# Tuning an antibody Fv against an IS630 transposase-related protein

The target is the IS630 transposase-related protein from [Leptolyngbya] sp. PCC 7376.

Target sequence: MTGEEESSILPKAYSLDLRQKIVDAYERGGVSQSSLARQFGVAKSFVQKLLDQKRLTGSIAPKKRANKHLPN

Starting Fv, with its heavy (H:) and light (L:) chains each numbered sequentially: VH: QVQLVQSGAEVKKPGSSVKVSCKAFGGSISNYVLSWVRQAPGQGLEWMGRINPRYGTTNYAQKFQGRVTLIADKSTNTAYMELSSLRSEDTAVYYCAGADIRGRSLNFGIWGQGTMVTVSS VL: DIQMTQSPSSLSASVGDRVTITCRASQGIDDDLAWYQQKPEKAPKSLIYAASSLQSGVPSRFSGSGSGTDFTLTISSLQPEDFATYYCQQYDSDPPTFGGGTKVEIK

A model of the two together, with the target as the first chain:
């Protein structure tokens, strides 16, 4: 259903293996984020957020979904 | 922040080879995909190929396949472009340009100052 | 190869004018388009990446727009230091390719 894809930084919990393959392909160069999205069948926004996560935190691991655990 | 500094101008005879260097200062060449782009006098920009020093991978424009060789030496933080079998049509300014692989896009964010290569009889 | 058609090839304008340069890709390139400025006898300088993102240190009078095949570089108020040739470049697909350039002359 179309309503589930929009709401979070990484709306699907894609595997670590897929994430690593996307990051490795980007870091080799010569492919755009748009091309990687097409190649791997994911949204461009997912590729962008994954690469931002790697750059800012050093991690590519899936994050917990927003509002899954409300602390108060 | 990162600077690319290229070797000096060269005058070459047809049939010879040229090797242009591109040394990085203020950062590692391993953080970039380094492309070579040339510009004939009064003409536009032409991509020749690229090297990723981190992985040692190269990609060449079909026009230059077999004549161009790109090398990266991480220990000296220097990339090289060698073009063989020179012709008068190869007279151009040759630029190295870097795309930061850690960044948000693969645009050429940093450029060397250019190296004039003149091929004449 | 993706061909990049840039227009006009040259233009003359006065200081303070709004200048628009267009770039058309022969196939869709999403937003994987950059604009460069090149002054005589100097290396190109990155202005815009991802079609509309301003490179750090570039004056806000420069802006880019478009996606897919049609792209525009706008200089909102031309300054004397903007005399240069401007190039678009796609980086969606190999080989990366450049437009033919637009020479901007200040009257």
């Amino acid at each position: 259903m179309t309503g589930e894809e929009e709401s979070s930084i990484l709306p699907k919990a894609y595997s670590l293996d897929l994430r690593q393959k996307i990051v490795d392909a980007y870091e080799r160069g010569g492919v755009s984020q748009s091309s990687l999205a097409r190649q791997f069948g994911v949204a461009k926004s997912f590729v962008q957020k994954l690469l931002d996560q790697k750059r800012l935190t050093g991690s590519i691991a899936p994050k917990k979904r927003a509002n899954k655990h409300l602390p108060n | 922040q990162v600077q690319l500094v290229q070797s000096g101008a060269e005058v070459k005879k047809p049939g010879s080879s040229v090797k242009v260097s591109c040394k990085a200062f203020g950062g590692s060449i391993s953080n970039y995909v380094l492309s070579w782009v040339r510009q004939a006098p009064g003409q536009g920009l032409e991509w020749m190929g690229r090297i990723n020093p981190r992985y040692g991978t190269t990609n060449y424009a079909q026009k230059f396949q077999g004549r161009v060789t790109l090398i990266a030496d991480k220990s000296t933080n220097t990339a090289y472009m060698e073009l063989s079998s020179l012709r008068s049509e190869d007279t151009a300014v040759y630029y190295c340009a870097g795309a930061d692989i850690r960044g948000r896009s693969l645009n050429f964010g940093i450029w060397g100052q250019g190296t004039m290569v003149t091929v004449s009889s | 190869d993706i061909q990049m058609t840039q227009s006009p090839s040259s233009l003359s304008a006065s200081v303070g004018d709004r200048v628009t340069i267009t770039c058309r890709a022969s196939q869709g390139i999403d937003d994987d388009l950059a604009w460069y400025q090149q002054k005589p006898e100097k290396a190109p300088k990155s202005l815009i990446y991802a079609a509309s993102s301003l490179q750090s240190g570039v004056p806000s009078r420069f802006s880019g727009s478009g996606s897919g095949t049609d792209f525009t570089l706008t200089i909102s108020s031309l300054q004397p230091e903007d005399f240069a040739t401007y190039y678009c470049q796609q980086y969606d697909s190999d080989p990366p390719t450049f437009g033919g350039g637009t020479k901007v002359e200040i009257k």

All structures and binding changes described here are computed predictions, not experimental observations.

## H:N52H and L:D30Y

The first mutant changes H:Asn52 in CDR-H2 to histidine and L:Asp30 in CDR-L1 to tyrosine. The starting design cannot be placed reliably on the target, so neither has known contacts. The pair ranks worse, and its placement is too uncertain to suggest why.

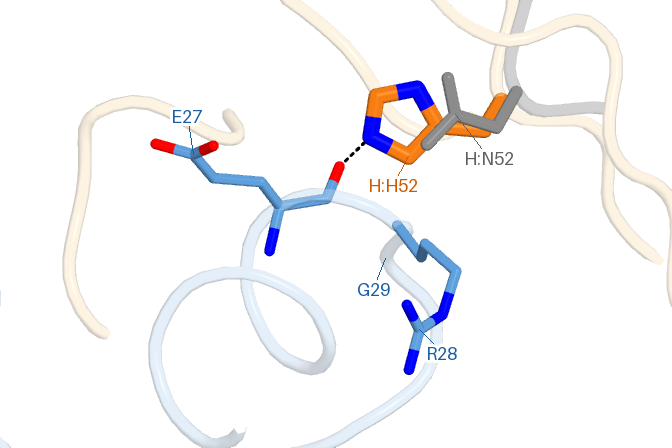
H:N52H near target Glu27, Arg28 and Gly29, with the old side chain gray, the new one orange and target residues blue. Only one of the repeated predictions is pictured each time, with dashes for its possible hydrogen bonds; a bond that most other predictions lack is treated as absent in the text.

## H:N52R

The starting design remains the template, meaning the best design so far. This time H:Asn52 alone becomes arginine. The mutant is predicted to bind far better and becomes the new template.

A defined pose emerges, in which H:Arg52 forms a salt bridge with target Glu27, hydrogen-bonds to its backbone and rests against target Arg28. A long, positive side chain probably anchors the loop by reaching both the acid and the main chain.

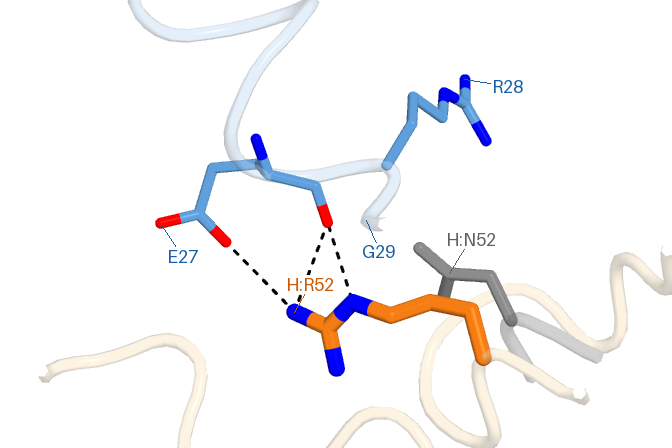
H:N52R beside target Glu27, Arg28 and Gly29.

## H:R50Y

Tyrosine replaces H:Arg50, a CDR-H2 residue that only grazes target Gly29 and Gly30. This ranks far worse. The ring lies against Gly30, but contacts with target Tyr26, Ser34 and Gln48 disappear elsewhere, suggesting that this template accommodates it only by shifting the wider interface.

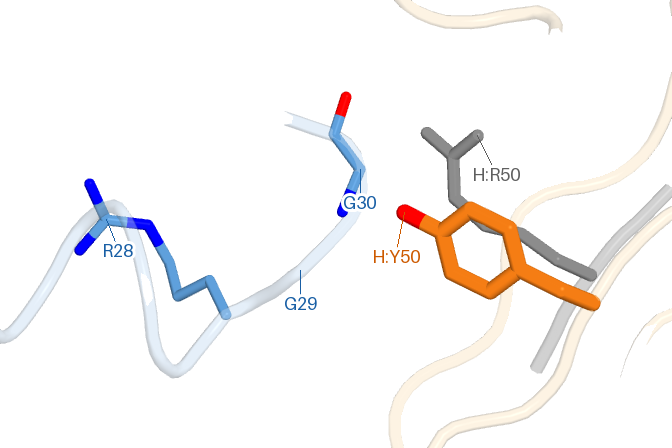
H:R50Y with target Arg28, Gly29 and Gly30.

## H:Y55R and L:D31G

H:Tyr55, which leans on target Arg28, becomes arginine. L:Asp31, which hydrogen-bonds to target Ser34 and pairs with Lys44, becomes glycine. The result is expected to be a far weaker binder and has no dependable pose. Charge repulsion near Arg28 and the lost salt bridge could both contribute.

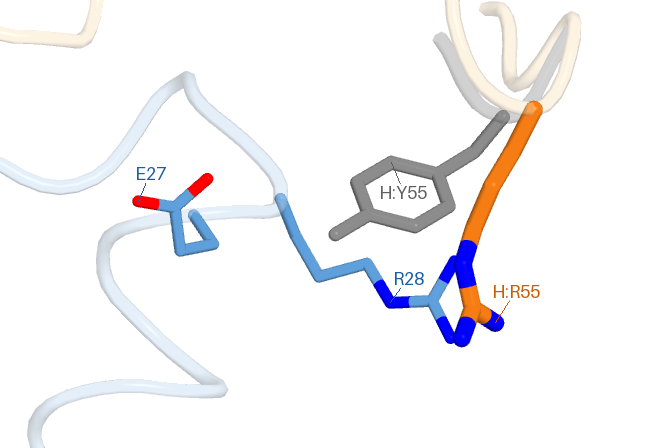
H:Y55R, overlaid on the template's pose, near target Glu27 and Arg28.

## H:T57L and L:D92Y

Leucine replaces H:Thr57, which brushes target Arg28, and tyrosine replaces L:Asp92 in CDR-L3, a salt-bridge partner of target Arg38. The mutant ranks better, and both replacements join the template.

H:Leu57 packs against Arg28. L:Tyr92 hydrogen-bonds to Arg38, covers target Ser34 and Ser35, and bonds to Ser32 through its own backbone. H:Tyr55 also gains a hydrogen bond to target Glu27. The added packing may outweigh the loss of CDR-L1 hydrogen bonds to Ser34, though neither replacement can be credited alone.

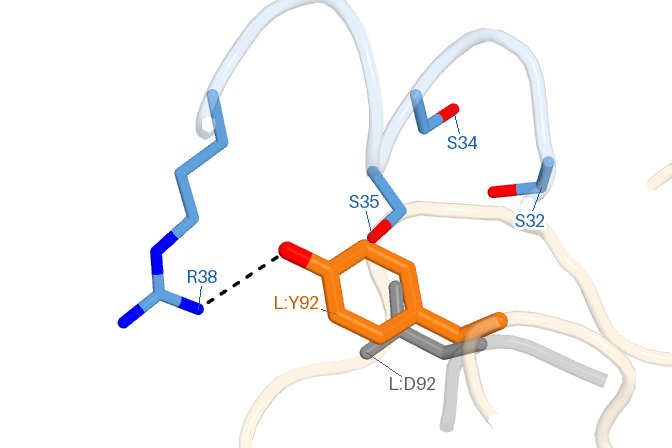
L:D92Y among target Ser32, Ser34, Ser35 and Arg38.

## H:V33S

In CDR-H1, H:Val33 sits against target Gly29. Changing it to serine is predicted to weaken binding. Serine makes no lasting contact, and H:Arg52 loses its salt bridge with target Glu27. The nonpolar valine may therefore help hold the neighboring loop in position.

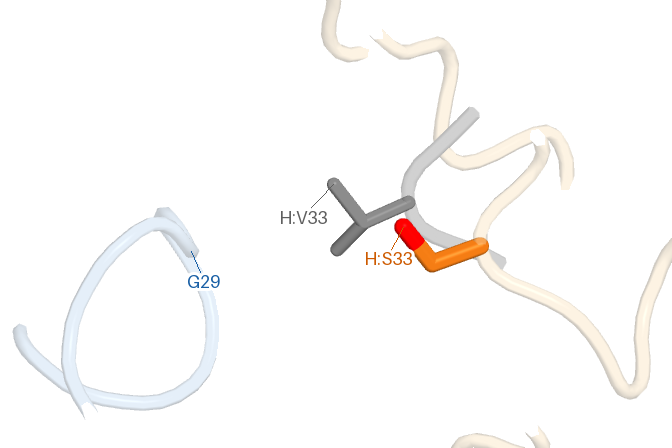
H:V33S next to target Gly29.

## H:L106I and L:D31F

H:Leu106 in CDR-H3 contacts target Tyr26, while L:Asp31 pairs with target Lys44. With isoleucine and phenylalanine in their respective places, the design ranks far worse. The isoleucine lies along target Gly30, Val31 and Ser32 instead, and the phenylalanine hardly reaches Lys44. Losing either the Tyr26 packing or the charge pair could be responsible.

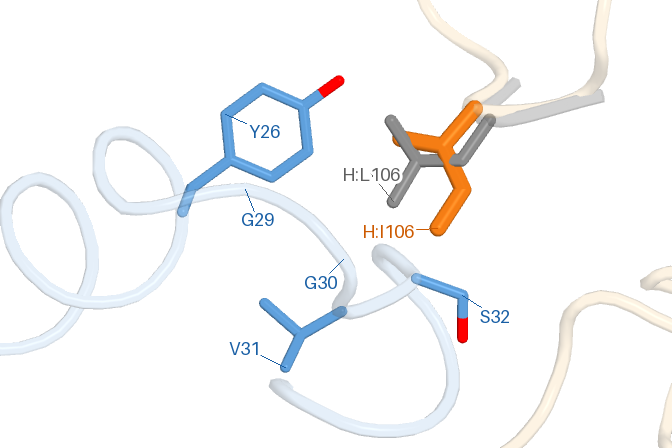
H:L106I with target Tyr26 and Gly29 through Ser32.

## H:R102Y and L:D32T

Tyrosine takes the place of H:Arg102, whose backbone bonds to target Arg55, and threonine that of L:Asp32, which hydrogen-bonds to target Ser32. Together they are predicted to be very harmful. The Fv no longer settles into a reliable pose, so the cause stays unresolved.

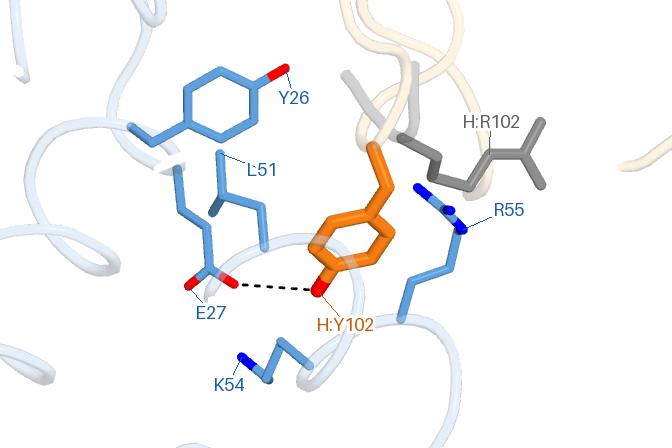
H:R102Y near target Tyr26, Glu27, Leu51, Lys54 and Arg55.

## H:R104W and L:D94N

H:Arg104 in CDR-H3 lies against target Gln48 and forms a salt bridge with Asp52. It becomes tryptophan, while L:Asp94, resting on target Gly30, becomes asparagine. This mutant is predicted to bind worse.

Tryptophan touches both of arginine's partners but cannot supply its charge, a plausible cost. The asparagine only skims Gly30, and the contacts of H:Val33 with target Gly29 and H:Arg102 with target Arg55 disappear.

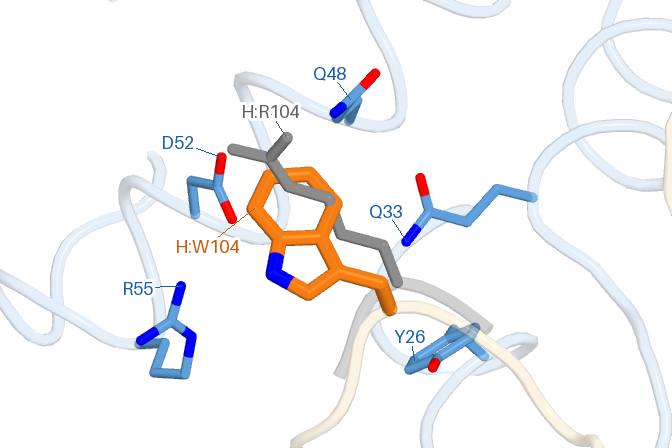
H:R104W with nearby target residues, including Gln48 and Asp52.

## H:Y55F

H:Tyr55 both packs against and hydrogen-bonds to target Glu27. Removing its hydroxyl with phenylalanine is predicted to be harmless, with no clear gain, so the template stays. The ring still meets Glu27, which suggests that the hydrogen bond is dispensable.

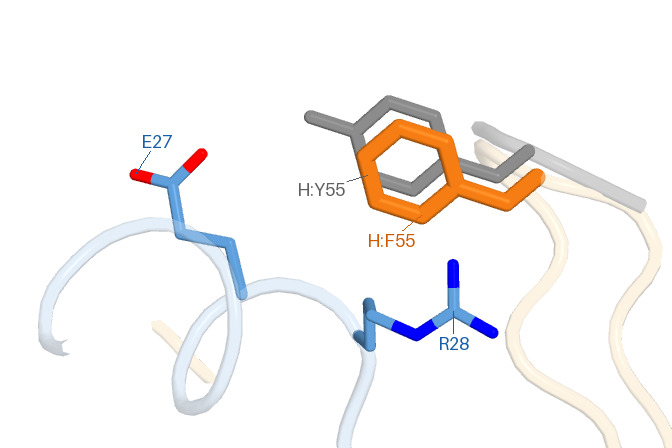
H:Y55F beside target Glu27 and Arg28.

## H:I101L and L:D30E

Leucine replaces H:Ile101, which holds target Tyr26 through packing and a backbone hydrogen bond. Glutamate replaces L:Asp30, which touches target Ser34. The pair ranks far worse.

The contacts do not readily explain this. Leucine keeps its hold on Tyr26 and glutamate gains a salt bridge with target Arg38, although H:Val33, H:Tyr55 and L:Tyr92 each give up an interaction.

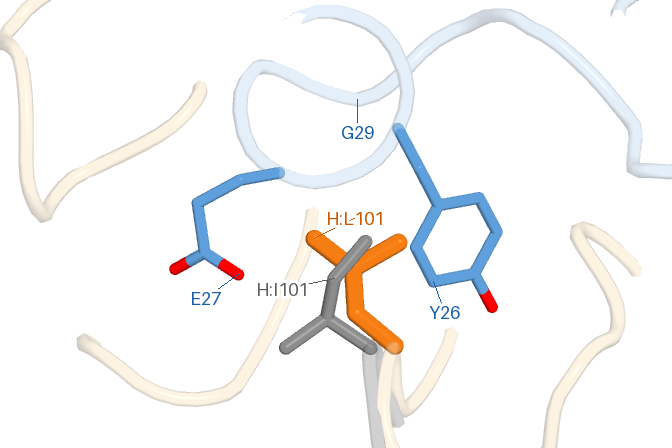
H:I101L with target Tyr26, Glu27 and Gly29.

## H:R104G

Glycine removes the H:Arg104 side chain that meets target Gln48 and Asp52. The mutant is expected to be a weaker binder. Its backbone now bonds to target Tyr26 and Gln33 at this position, but the salt bridge is gone and H:Gly103 loses its bond to Tyr26. As with tryptophan, the missing polar link to Asp52 may matter.

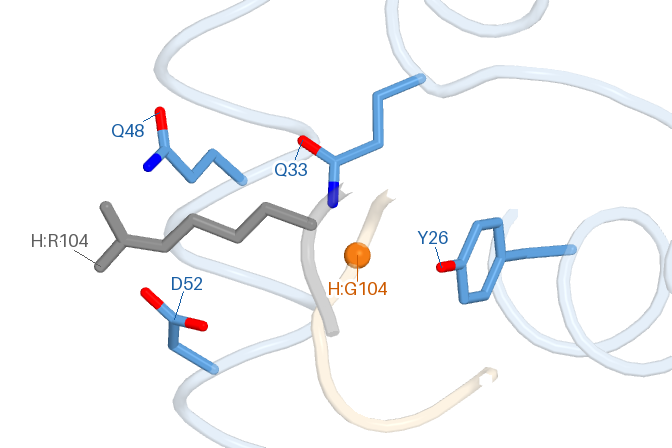
H:R104G among target Tyr26, Gln33, Gln48 and Asp52.

## H:R104H and L:Y92I

Here H:Arg104, the partner of target Gln48 and Asp52, becomes histidine. L:Tyr92, which contacts target Ser32, Ser34, Ser35 and Arg38, becomes isoleucine. The mutant ranks about the same, leaving the template unchanged.

Histidine hydrogen-bonds to Gln48 and Asp52, so a polar contact may suffice without a salt bridge. Isoleucine makes only glancing contact, while L:Asp31 regains its bond to Ser34. Gains and losses could be cancelling.

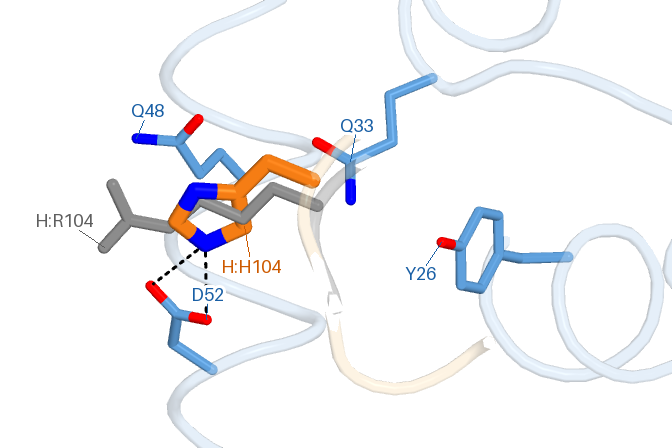
H:R104H among target Tyr26, Gln33, Gln48 and Asp52.

## L:D94R

Arginine reverses the charge of L:Asp94, which rests on target Gly30. Predicted binding hardly changes, and the template keeps aspartate. The arginine bonds to the backbone of target Gly29. Charge probably matters little opposite these uncharged glycines.

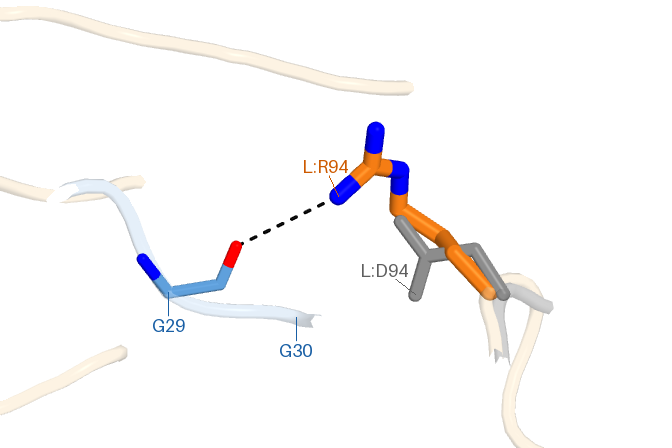
L:D94R next to target Gly29 and Gly30.

## H:R50Y and L:D94N

H:Arg50, in faint contact with target Arg28 through Gly30, becomes tyrosine, and L:Asp94, against Gly30, becomes asparagine. The combination is predicted to strengthen binding and becomes the template.

H:Tyr50 hydrogen-bonds to the backbones of Arg28 and Gly30 and lies over both glycines, while L:Asn94 makes a backbone-to-backbone bond with Gly30. Glycines leave the main chain accessible, which likely suits this close approach.

H:R50Y alone ranks far worse on the earlier template, so its effect seems to depend on context. The difference could come from L:D94N, the intervening H:T57L and L:D92Y, or their combination.

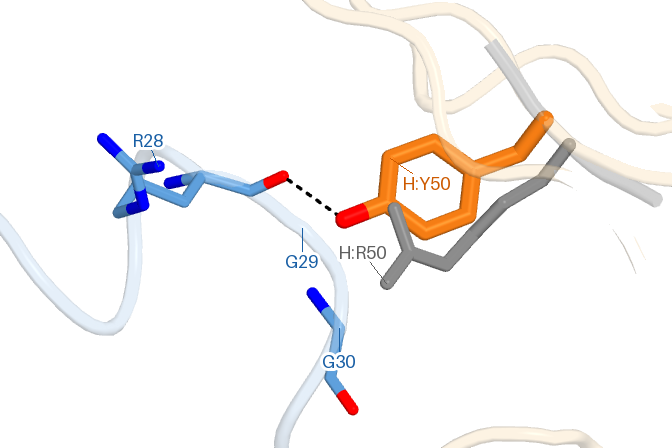
H:R50Y beside target Arg28, Gly29 and Gly30.

## H:L57D and L:D30H

Aspartate replaces H:Leu57, which packs against target Arg28. Histidine replaces L:Asp30, which now hydrogen-bonds to target Ser34 and pairs with Lys44. The mutant is predicted to bind far worse, and its pose is uncertain. It may miss the nonpolar packing, the CDR-L1 charge or both.

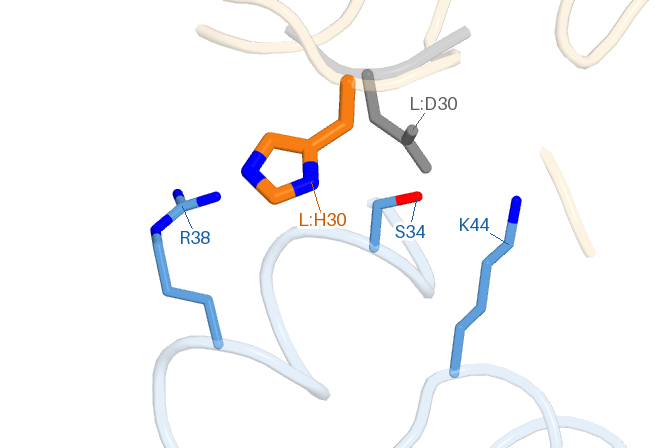
L:D30H near target Ser34, Arg38 and Lys44.

## H:R54P and H:R102K

H:Arg54, which scarcely reaches target Glu27, becomes proline, and H:Arg102, bonded through its backbone to target Arg55, becomes lysine. This ranks worse. Lysine keeps that bond and adds packing on Arg55, while proline has no stable contact. These small changes explain little, though proline might distort CDR-H2.

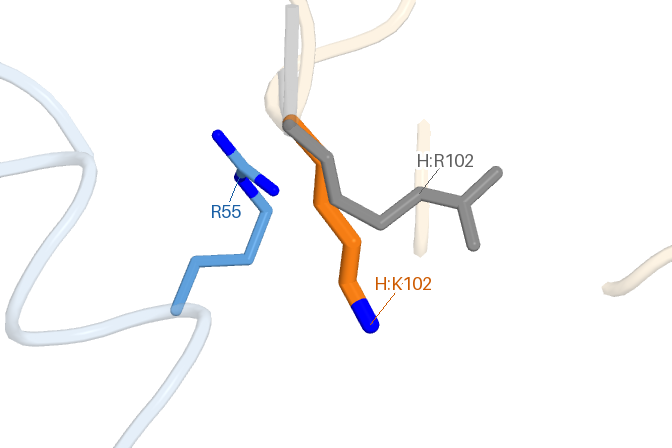
H:R102K next to target Arg55.

## The design with H:R50Y, H:N52R, H:T57L, L:D92Y and L:D94N

The best design overall carries these five replacements. It ranks far better than the start and has a confidently predicted interface.

Final sequence: VH: QVQLVQSGAEVKKPGSSVKVSCKAFGGSISNYVLSWVRQAPGQGLEWMGYIRPRYGLTNYAQKFQGRVTLIADKSTNTAYMELSSLRSEDTAVYYCAGADIRGRSLNFGIWGQGTMVTVSS VL: DIQMTQSPSSLSASVGDRVTITCRASQGIDDDLAWYQQKPEKAPKSLIYAASSLQSGVPSRFSGSGSGTDFTLTISSLQPEDFATYYCQQYYSNPPTFGGGTKVEIK

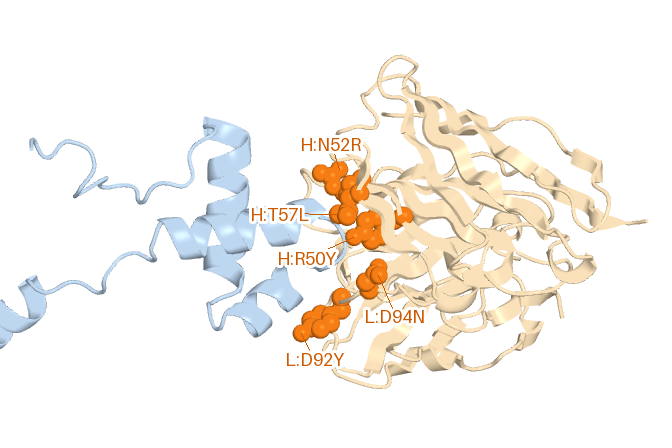
The whole final complex, with the target pale blue, the binder pale orange and side chains that differ from the start as orange spheres.

## What this target wants from a binder

The predictions favor a close grip on the target's stretch from Tyr26 to Ser35, much of it through backbone hydrogen bonds. The clearest single gain is H:Arg52, a long positive side chain facing target Glu27. Around it, the favored design has nonpolar H:Val33 and H:Leu57 and an aromatic ring at H:55, either tyrosine or phenylalanine. H:Tyr50 fits the target's glycines in the later design, alongside L:Asn94.

In CDR-H3, the predictions favor keeping H:Ile101 and H:Leu106 against target Tyr26, with a polar partner for target Asp52 at H:104, arginine or possibly histidine. On the light chain, L:Asp30, L:Asp31 and L:Asp32 collectively engage target Ser32, Ser34 and Lys44. L:Tyr92 covers the nearby serines and reaches target Arg38, though isoleucine is tolerated in one pairing.

The predictions argue against serine at H:33, glycine at H:104, and assuming that H:Tyr50 helps in any background. Every mutant that alters one of those CDR-L1 aspartates also ranks worse, even with glutamate, although each carries a second replacement that could share the blame.